# Fitting a nanobody to a strand of FlhE

A tyrosine sits one residue from the end of the target chain, offering an aromatic face to lean on and a hydroxyl for hydrogen bonding. It belongs to FlhE, a flagellar protein from Gammaproteobacteria, and the binder is a nanobody. Every structure here is computed, and every effect on binding is a prediction model's judgment of the interface, with nothing measured.

Target: MLTNKSTNYALTIPVLGPVPAGSVITSVNYSWNLSTLPSGLTVSLCHDTTATCVNVTSSKNGSVSNFNGLDANKKFIYVFRVSGSGSIFPVAYGMSDQVIVNYN

Starting nanobody: QVQLQESGGGSVQPGGSLTLSCAASGYISSNYYMGWFRQAPGKENEGVAAISLSDGSTTYADSVKGRFTISRDNAKDTVYLRMNSLKPEDTAIYYCASFEYRSGSIIYDLYWGQGTQVTVSS

Predicted structure:
Amino acid sequence: MLTNKSTNYALTIPVLGPVPAGSVITSVNYSWNLSTLPSGLTVSLCHDTTATCVNVTSSKNGSVSNFNGLDANKKFIYVFRVSGSGSIFPVAYGMSDQVIVNYN
Amino acid sequence: QVQLQESGGGSVQPGGSLTLSCAASGYISSNYYMGWFRQAPGKENEGVAAISLSDGSTTYADSVKGRFTISRDNAKDTVYLRMNSLKPEDTAIYYCASFEYRSGSIIYDLYWGQGTQVTVSS
């Protein structure tokens, strides 16, 4: 849950299923949601580390090609942040979040 | 729409045991996996364990191997995480998750709601 502004809240989507070794990403579909959408919200979807991210704030769901060719057998990370200072009111709870990884 | 509901959290002393359950409704697929991820205070969430609803195969994070066991009921609508030899490091909010493996894609669904709290303290 998101309680404080100027704080990164990371949701890691761990690699739990068997993706064949050597598989590479051909596209990624994403979906994120929060119980409320605070003013100043930024949402990023990252591959493996927060060094490789795409801003997905403008749409709660979509398709991106920014990770194409990268290792499909790596985790993804959603990073949520609300700009400003102080508390987020009302508290934003995470809801269903989805990542669809298409690979070769 | 898939709905997952966690239960069974609580407080125990180090070395204690707990069993979590996750009930699924409206979720029926032979290609689905169910599992658990957790988030400790000040840390990234991590995957804990997963079980295939089709063949019962399991995977575990290295940090819990030998201590935790994931299982499913015969109706394949509830999964259990039996946690033994609990350590303070296992203190976290535990969340139920599902994913589906298909040829050429994998679909991760995570429910980052309230979760179920597990506290291991002396």

Numbering runs sequentially along each chain, without an antibody scheme. That tyrosine is the target's Tyr103, and the nanobody's CDR3 loop pairs backbone to backbone with the strand leading up to it. Nearby, the target's stretch from Leu11 to Val19 presents a largely hydrophobic surface. Each step makes substitutions in the nanobody's parent sequence, the best design up to that point.

Step 1. Y108L replaces a CDR3 tyrosine that rests on target Ile13 and pairs its backbone with target Val99. The variant underperforms the parent sequence in silico. Leucine keeps both interactions, so the contacts leave the drop unexplained.

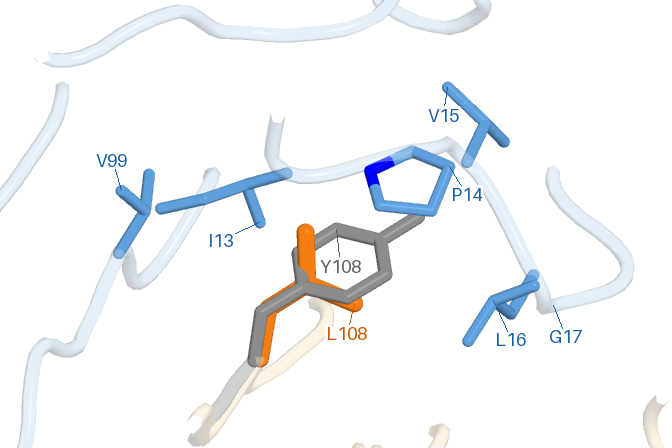
Y108L near target Ile13 and Val99, with the old side chain gray, the new one orange and target residues blue. Here and below, any dashes link polar atoms that lie close in one sampled model; only those that persist from model to model count as bonds in the text.

Step 2. I106L/D109T alters CDR3 at Ile106, which lies against target Val19 and Val101, and Asp109, which touches and hydrogen bonds to target Gln98. The pair scores below the parent sequence. Leu106 keeps its backbone bond to Val101 but loses the packing, and Thr109 retains only the hydrogen bond. A looser fit along the strand may be responsible.

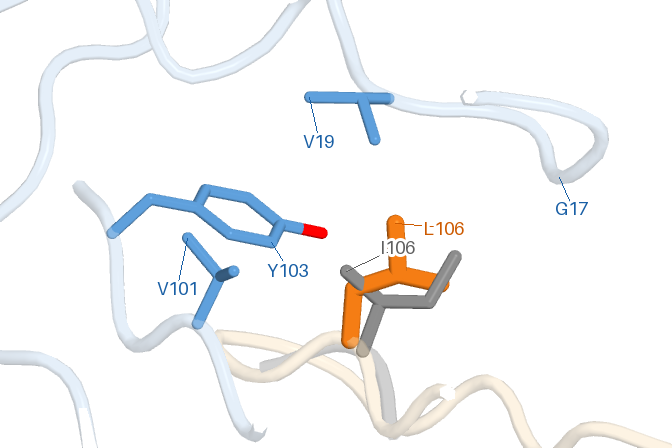
I106L beside target Val19, Val101 and Tyr103.

Step 3. Y33N/R102F changes Tyr33 in CDR1, which grazes target Pro18, and Arg102 in CDR3, which just brushes target Tyr103. In silico, this design underperforms. Asn33 has no lasting contact and Phe102 remains peripheral, while binder Ser105 trades packing on target Asn102 for a hydrogen bond. None of this clearly accounts for the result.

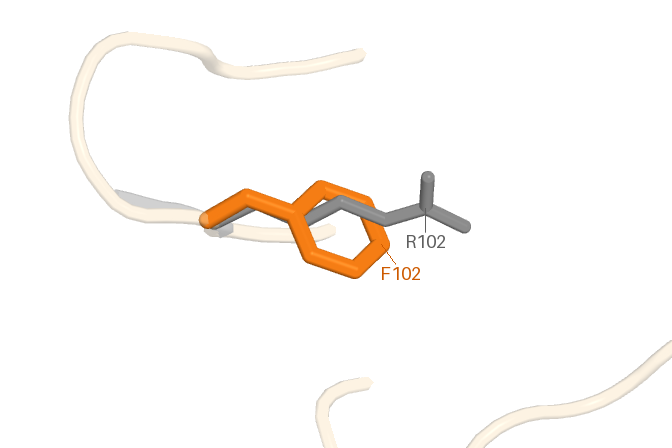
R102F, with no target residue close enough to draw.

Step 4. Y101L/Y108M swaps out the CDR3 tyrosines that lean on target Pro18 and Ile13, with Tyr101 also hydrogen bonding to target Tyr103. The result scores below the parent sequence. Both replacements preserve the packing, but leucine's side chain cannot hydrogen bond, and the lost link to Tyr103 is a plausible cost.

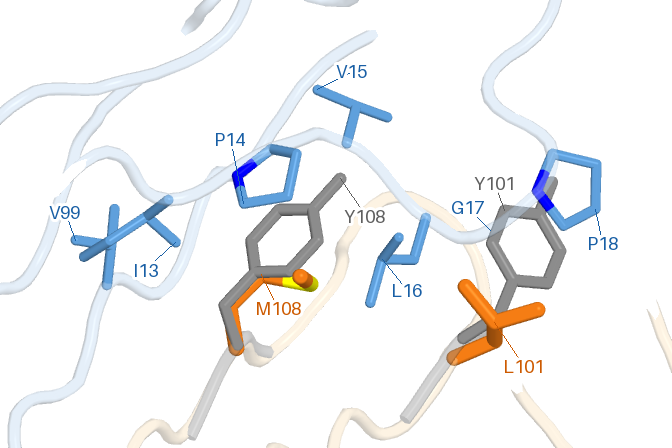
Y101L/Y108M near target Ile13, Pro18 and Val99.

Step 5. Y101H/S105L/Y108A changes the same tyrosines, along with Ser105, which sits against target Asn102. The variant outperforms in silico and becomes the parent sequence. His101 keeps the bond to target Tyr103, adds one to the Leu16 backbone, and nestles against Gly17, Pro18 and Val19. Leu105 makes only glancing contact, Ala108 keeps just its backbone pairing, and binder Asp109 shifts its hydrogen bond from target Gln98 to Ser96. A compact polar ring seems suited to this loop, though the substitutions share the credit.

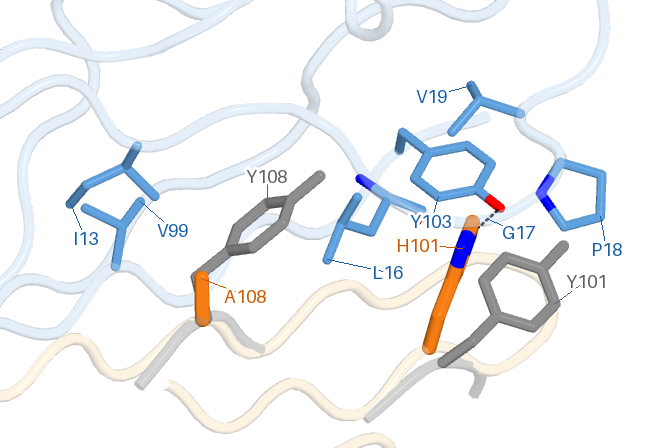
Y101H/Y108A among target Ile13, Leu16, Pro18, Val19 and Tyr103.

Step 6. F99L/G104M/A108L replaces CDR3's Phe99, which covers target Leu16, plus Gly104 and Ala108, whose backbones bond to target Tyr103 and Val99. This combination scores far below the parent sequence. The model cannot place the nanobody reliably, so there are no new contacts to interpret and no way to assign blame.

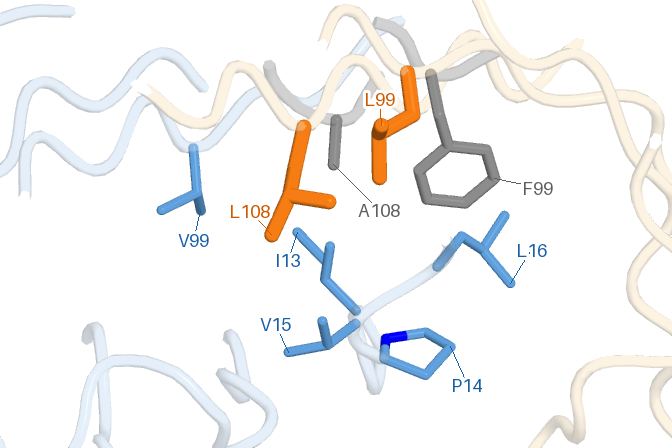
F99L/A108L near target Ile13, Leu16 and Val99.

Step 7. G104F/D109E/L110Y again changes the glycine facing target Tyr103, along with Asp109, which meets target Ser96 and Gln98, and Leu110, which rests on target Leu11 and Ile13. It underperforms in silico by a wide margin. No dependable binding arrangement emerges. Enlarging all these residues along the paired strand may be more than it can accommodate.

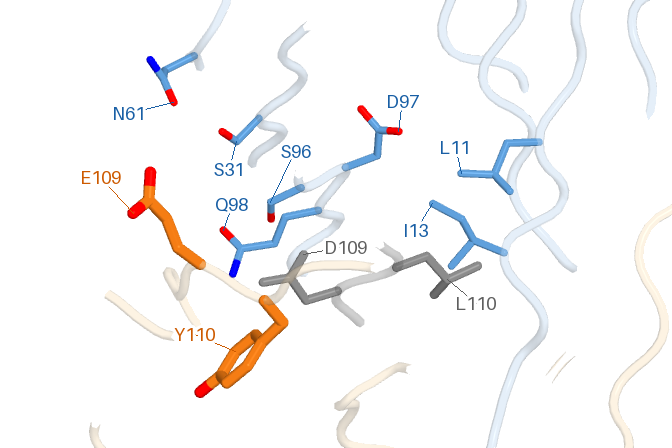
D109E/L110Y laid onto the parent's pose, near target Leu11, Ile13, Ser96 and Gln98.

Step 8. R102P/G104M/L105I reworks the CDR3 segment near target Tyr103, where Arg102 and Leu105 make light contact and Gly104 bonds through its backbone. The variant scores far below the parent sequence, and its position on the target becomes uncertain. Adding a rigid proline while removing a flexible glycine could distort the loop.

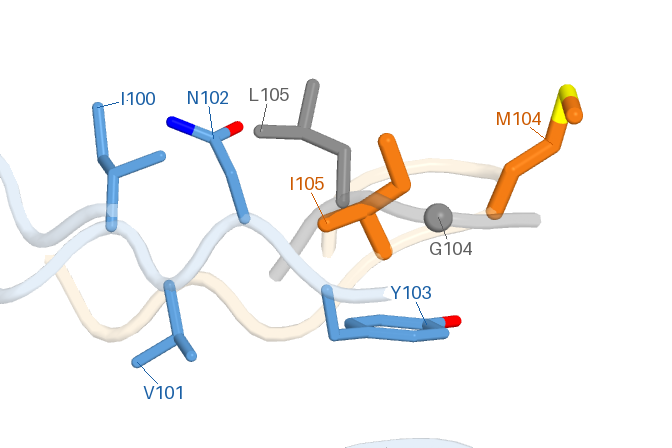
G104M/L105I beside target Ile100, Val101, Asn102 and Tyr103.

Step 9. F99Y/L105I adds a hydroxyl to the ring on target Leu16 and reshapes the leucine that skims target Ile100 through Tyr103. The design scores about level with the parent sequence, which stays in place. Tyr99 still covers Leu16, and Ile105 settles against target Ile100 and Asn102. Closer contact brings no net predicted gain here.

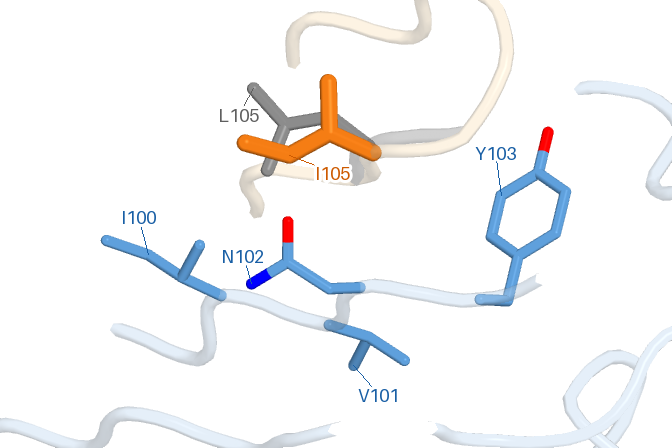
L105I alongside target Ile100 and Asn102.

Step 10. L110F puts a ring in place of the leucine that lies on target Leu11 and Ile13 and pairs with the Asp97 backbone. On its own, this substitution scores far below the parent sequence. Phe110 keeps those contacts, but in the binder's framework Phe37 loses target Leu11 and Trp112 loses target Tyr9. The larger side chain probably disturbs its neighbors' fit.

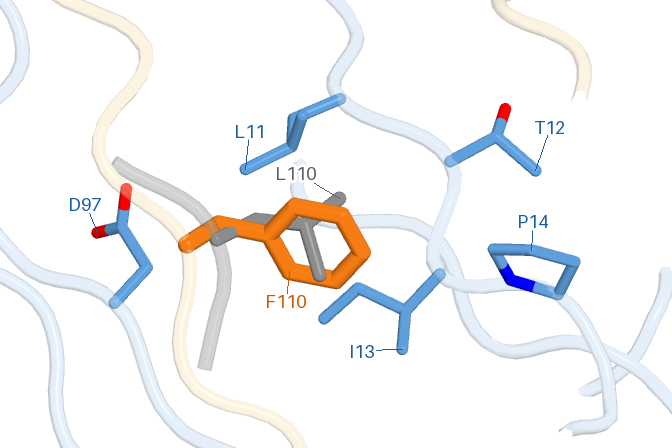
L110F against target Leu11, Ile13 and Asp97.

Step 11. Y33T shrinks a CDR1 residue that has no persistent target contact in the current parent sequence. The change underperforms in silico. Thr33 makes no lasting contact either, while binder Gln1 and Asp109 lose their bonds to target Ser96. Those bonds also vanish in step 9 without a penalty, so they are a weak explanation. Tyr33 may instead help support the binder's loops.

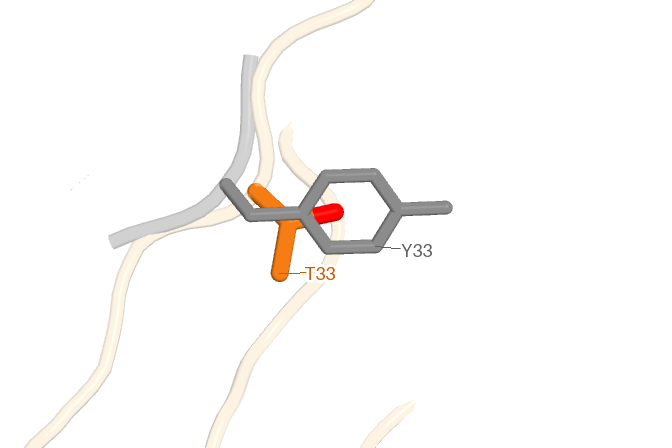
Y33T, with no target residue near enough to be shown.

Step 12. H101L/L105P/A108K replaces the histidine bonded to target Leu16 and Tyr103, the lightly touching Leu105, and the alanine paired with target Val99. The outcome is a design that scores far below the parent sequence. Its placement is unreliable. Lost histidine bonds, a backbone stiffened by proline and a charge near hydrophobic residues could each contribute.

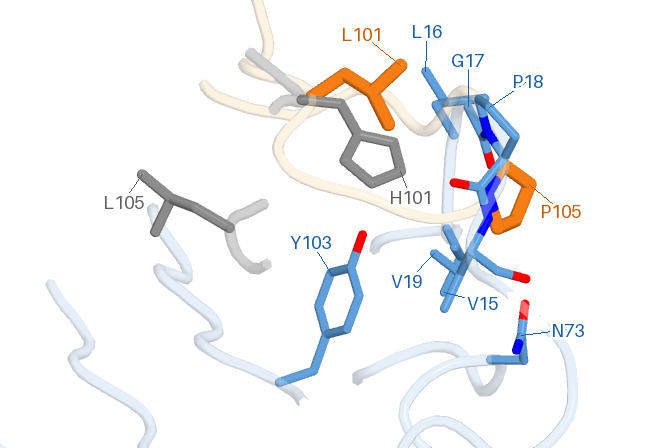
H101L/L105P laid onto the parent's pose, near target Leu16, Pro18, Val19 and Tyr103.

Step 13. F99W enlarges the CDR3 ring that covers target Leu16. The variant heavily underperforms in silico. Trp99 still meets Leu16, and the only loss is binder Trp112's contact with target Ala10. The contacts hardly explain so large a drop, though the indole may be too big for a spot that accepts tyrosine.

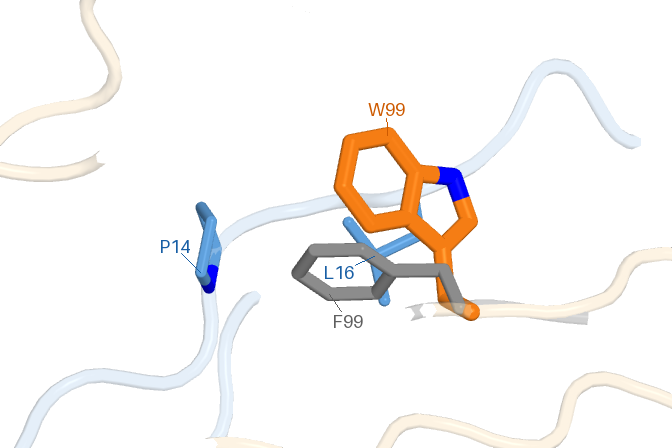
F99W next to target Pro14 and Leu16.

Step 14. H101Y/L105G/A108F restores tyrosine where histidine meets target Gly17 through Val19, strips the marginal side chain at 105, and adds a ring to the alanine opposite target Val99. This scores far below the parent sequence, with no trustworthy complex predicted. The starting design docks with aromatics at both 101 and 108, so bulk alone is an unlikely cause.

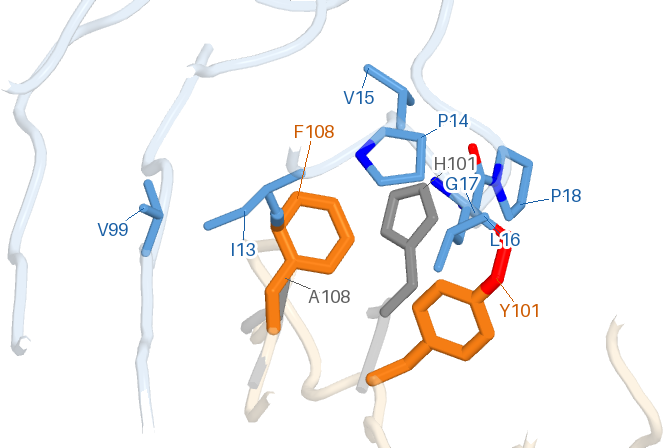
H101Y/A108F near target Ile13, Pro18 and Val99.

Step 15. H101P/D109R replaces the histidine bonded to target Leu16 and Tyr103 and the aspartate bonded to target Ser96. In silico it underperforms severely, and the model finds no convincing placement. Proline cannot supply histidine's hydrogen bonds, and arginine reverses a charge near target Asp97 and Gln98, but their effects cannot be separated.

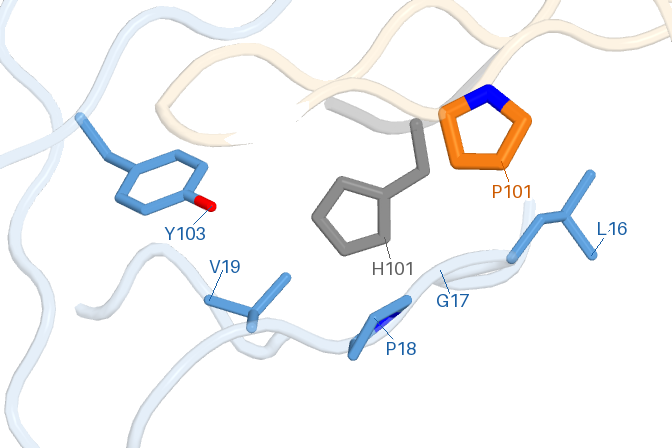
H101P beside target Leu16, Pro18, Val19 and Tyr103.

Step 16. T58A/I106W changes Thr58 in CDR2, which has no regular target contact, and Ile106, which now leans on target Tyr103 and pairs with Val101. The design scores above the parent sequence and takes its place. Ala58 stays off the interface. Trp106 spreads across target Val15, Phe76, Val101 and Tyr103 and hydrogen bonds to the Ala72 backbone, although His101 loses its bond to target Leu16. An indole offers both a broad hydrophobic face and an NH donor, making it the likelier source of the gain, though it is not tested alone.

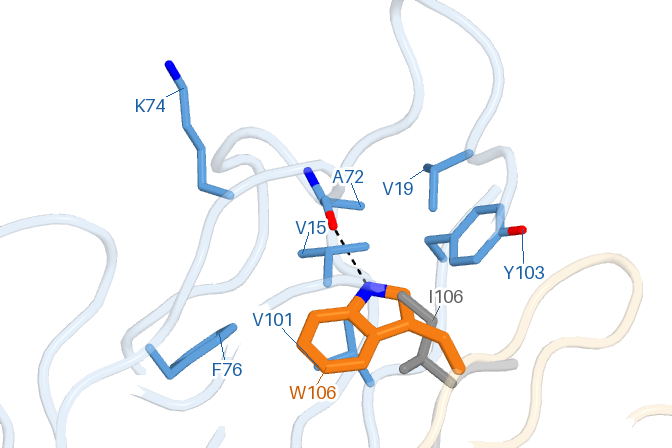
I106W among target Val15, Ala72, Phe76, Val101 and Tyr103.

Step 17. L105G/I107V trims Leu105, now resting on target Ile100, and CDR3's Ile107, which touches target Gln98 and Ile100. The trimmed version underperforms in silico. Val107 keeps its partners, but Gly105 loses Ile100. Thinner hydrophobic cover on that residue, or a floppier loop, may be the cost.

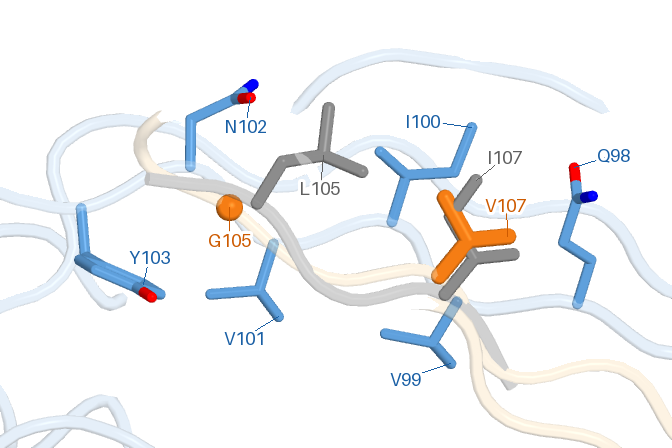
L105G/I107V along target Gln98, Ile100 and Asn102.

Step 18. G104W/L105I/Y111N changes the glycine paired with target Tyr103, the leucine on target Ile100, and CDR3's Tyr111, which lies against target Ser96. It scores below the parent sequence. Trp104 keeps the backbone bond and packs against target Tyr103 and Asn104, so a large residue can fit here. Ile105 reaches target Asn102, but Asn111 only grazes the target, and binder His101 and Leu110 lose target Gly17 and Pro14. These losses may outweigh the additions.

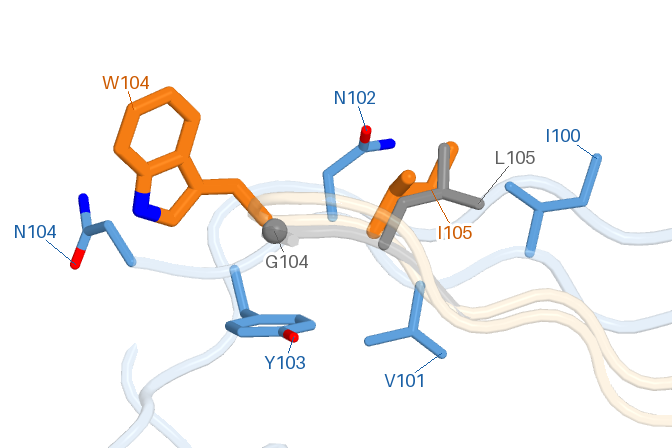
G104W/L105I near target Ile100, Asn102, Tyr103 and Asn104.

Step 19. I107L moves the branch point of the side chain touching target Gln98 and Ile100. This substitution outperforms the parent sequence in silico and is kept. Leu107 has the same partners, so the contacts do not reveal why. Its shape may simply suit that surface more closely.

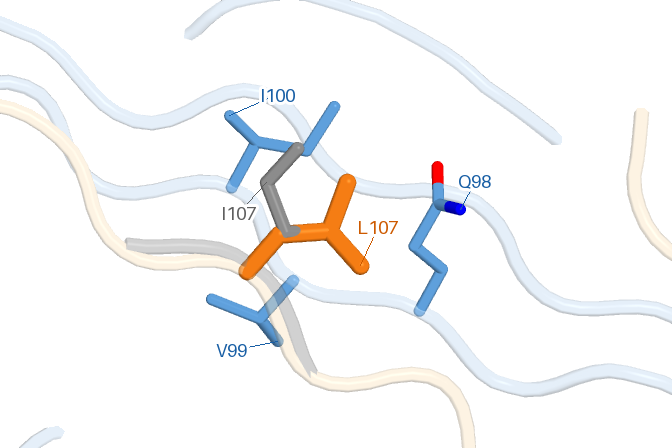
I107L beside target Gln98, Val99 and Ile100.

The design from step 19 is the best overall. It carries T58A/Y101H/S105L/I106W/I107L/Y108A, scores far above the starting nanobody, and has a confidently predicted interface.

Final nanobody: QVQLQESGGGSVQPGGSLTLSCAASGYISSNYYMGWFRQAPGKENEGVAAISLSDGSATYADSVKGRFTISRDNAKDTVYLRMNSLKPEDTAIYYCASFEHRSGLWLADLYWGQGTQVTVSS

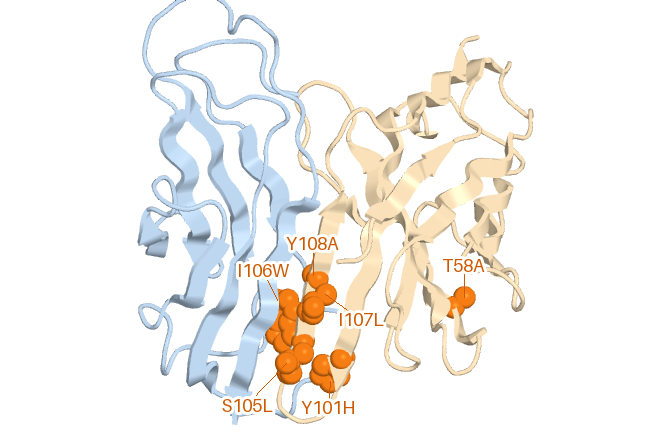
The final complex, with the target pale blue, the binder pale orange and side chains that differ from the start as orange spheres.

What the predictions favor against FlhE is a binder that extends its last strand. Backbone bonds from binder positions 104, 106, 108, 110 and 112 run along the target from Tyr103 back to Gly94. In the framework, binder Phe37, Asn45 and Trp112 gather around target Leu11.

The preferred side chains are specific. At binder position 106, the best designs have tryptophan, reaching target Val15, Phe76 and the Ala72 backbone. At 101 they have histidine, fitting the target's Pro18 loop while bonding to Tyr103. Leucines at 105 and 107 cover target Ile100, and leucine at 110 fits Leu11 and Ile13. Position 99 suits a phenylalanine-sized ring over target Leu16, alanine suffices at 108, and Asp109 supplies a polar partner for target Ser96 or Gln98.

The clearest things to avoid are tryptophan at binder position 99, phenylalanine at 110 and shrinking Tyr33. Prolines in CDR3 and replacements for Gly104 also fare poorly, though they appear only alongside other substitutions. In these predictions, extra bulk pays only where the target appears to have room for it.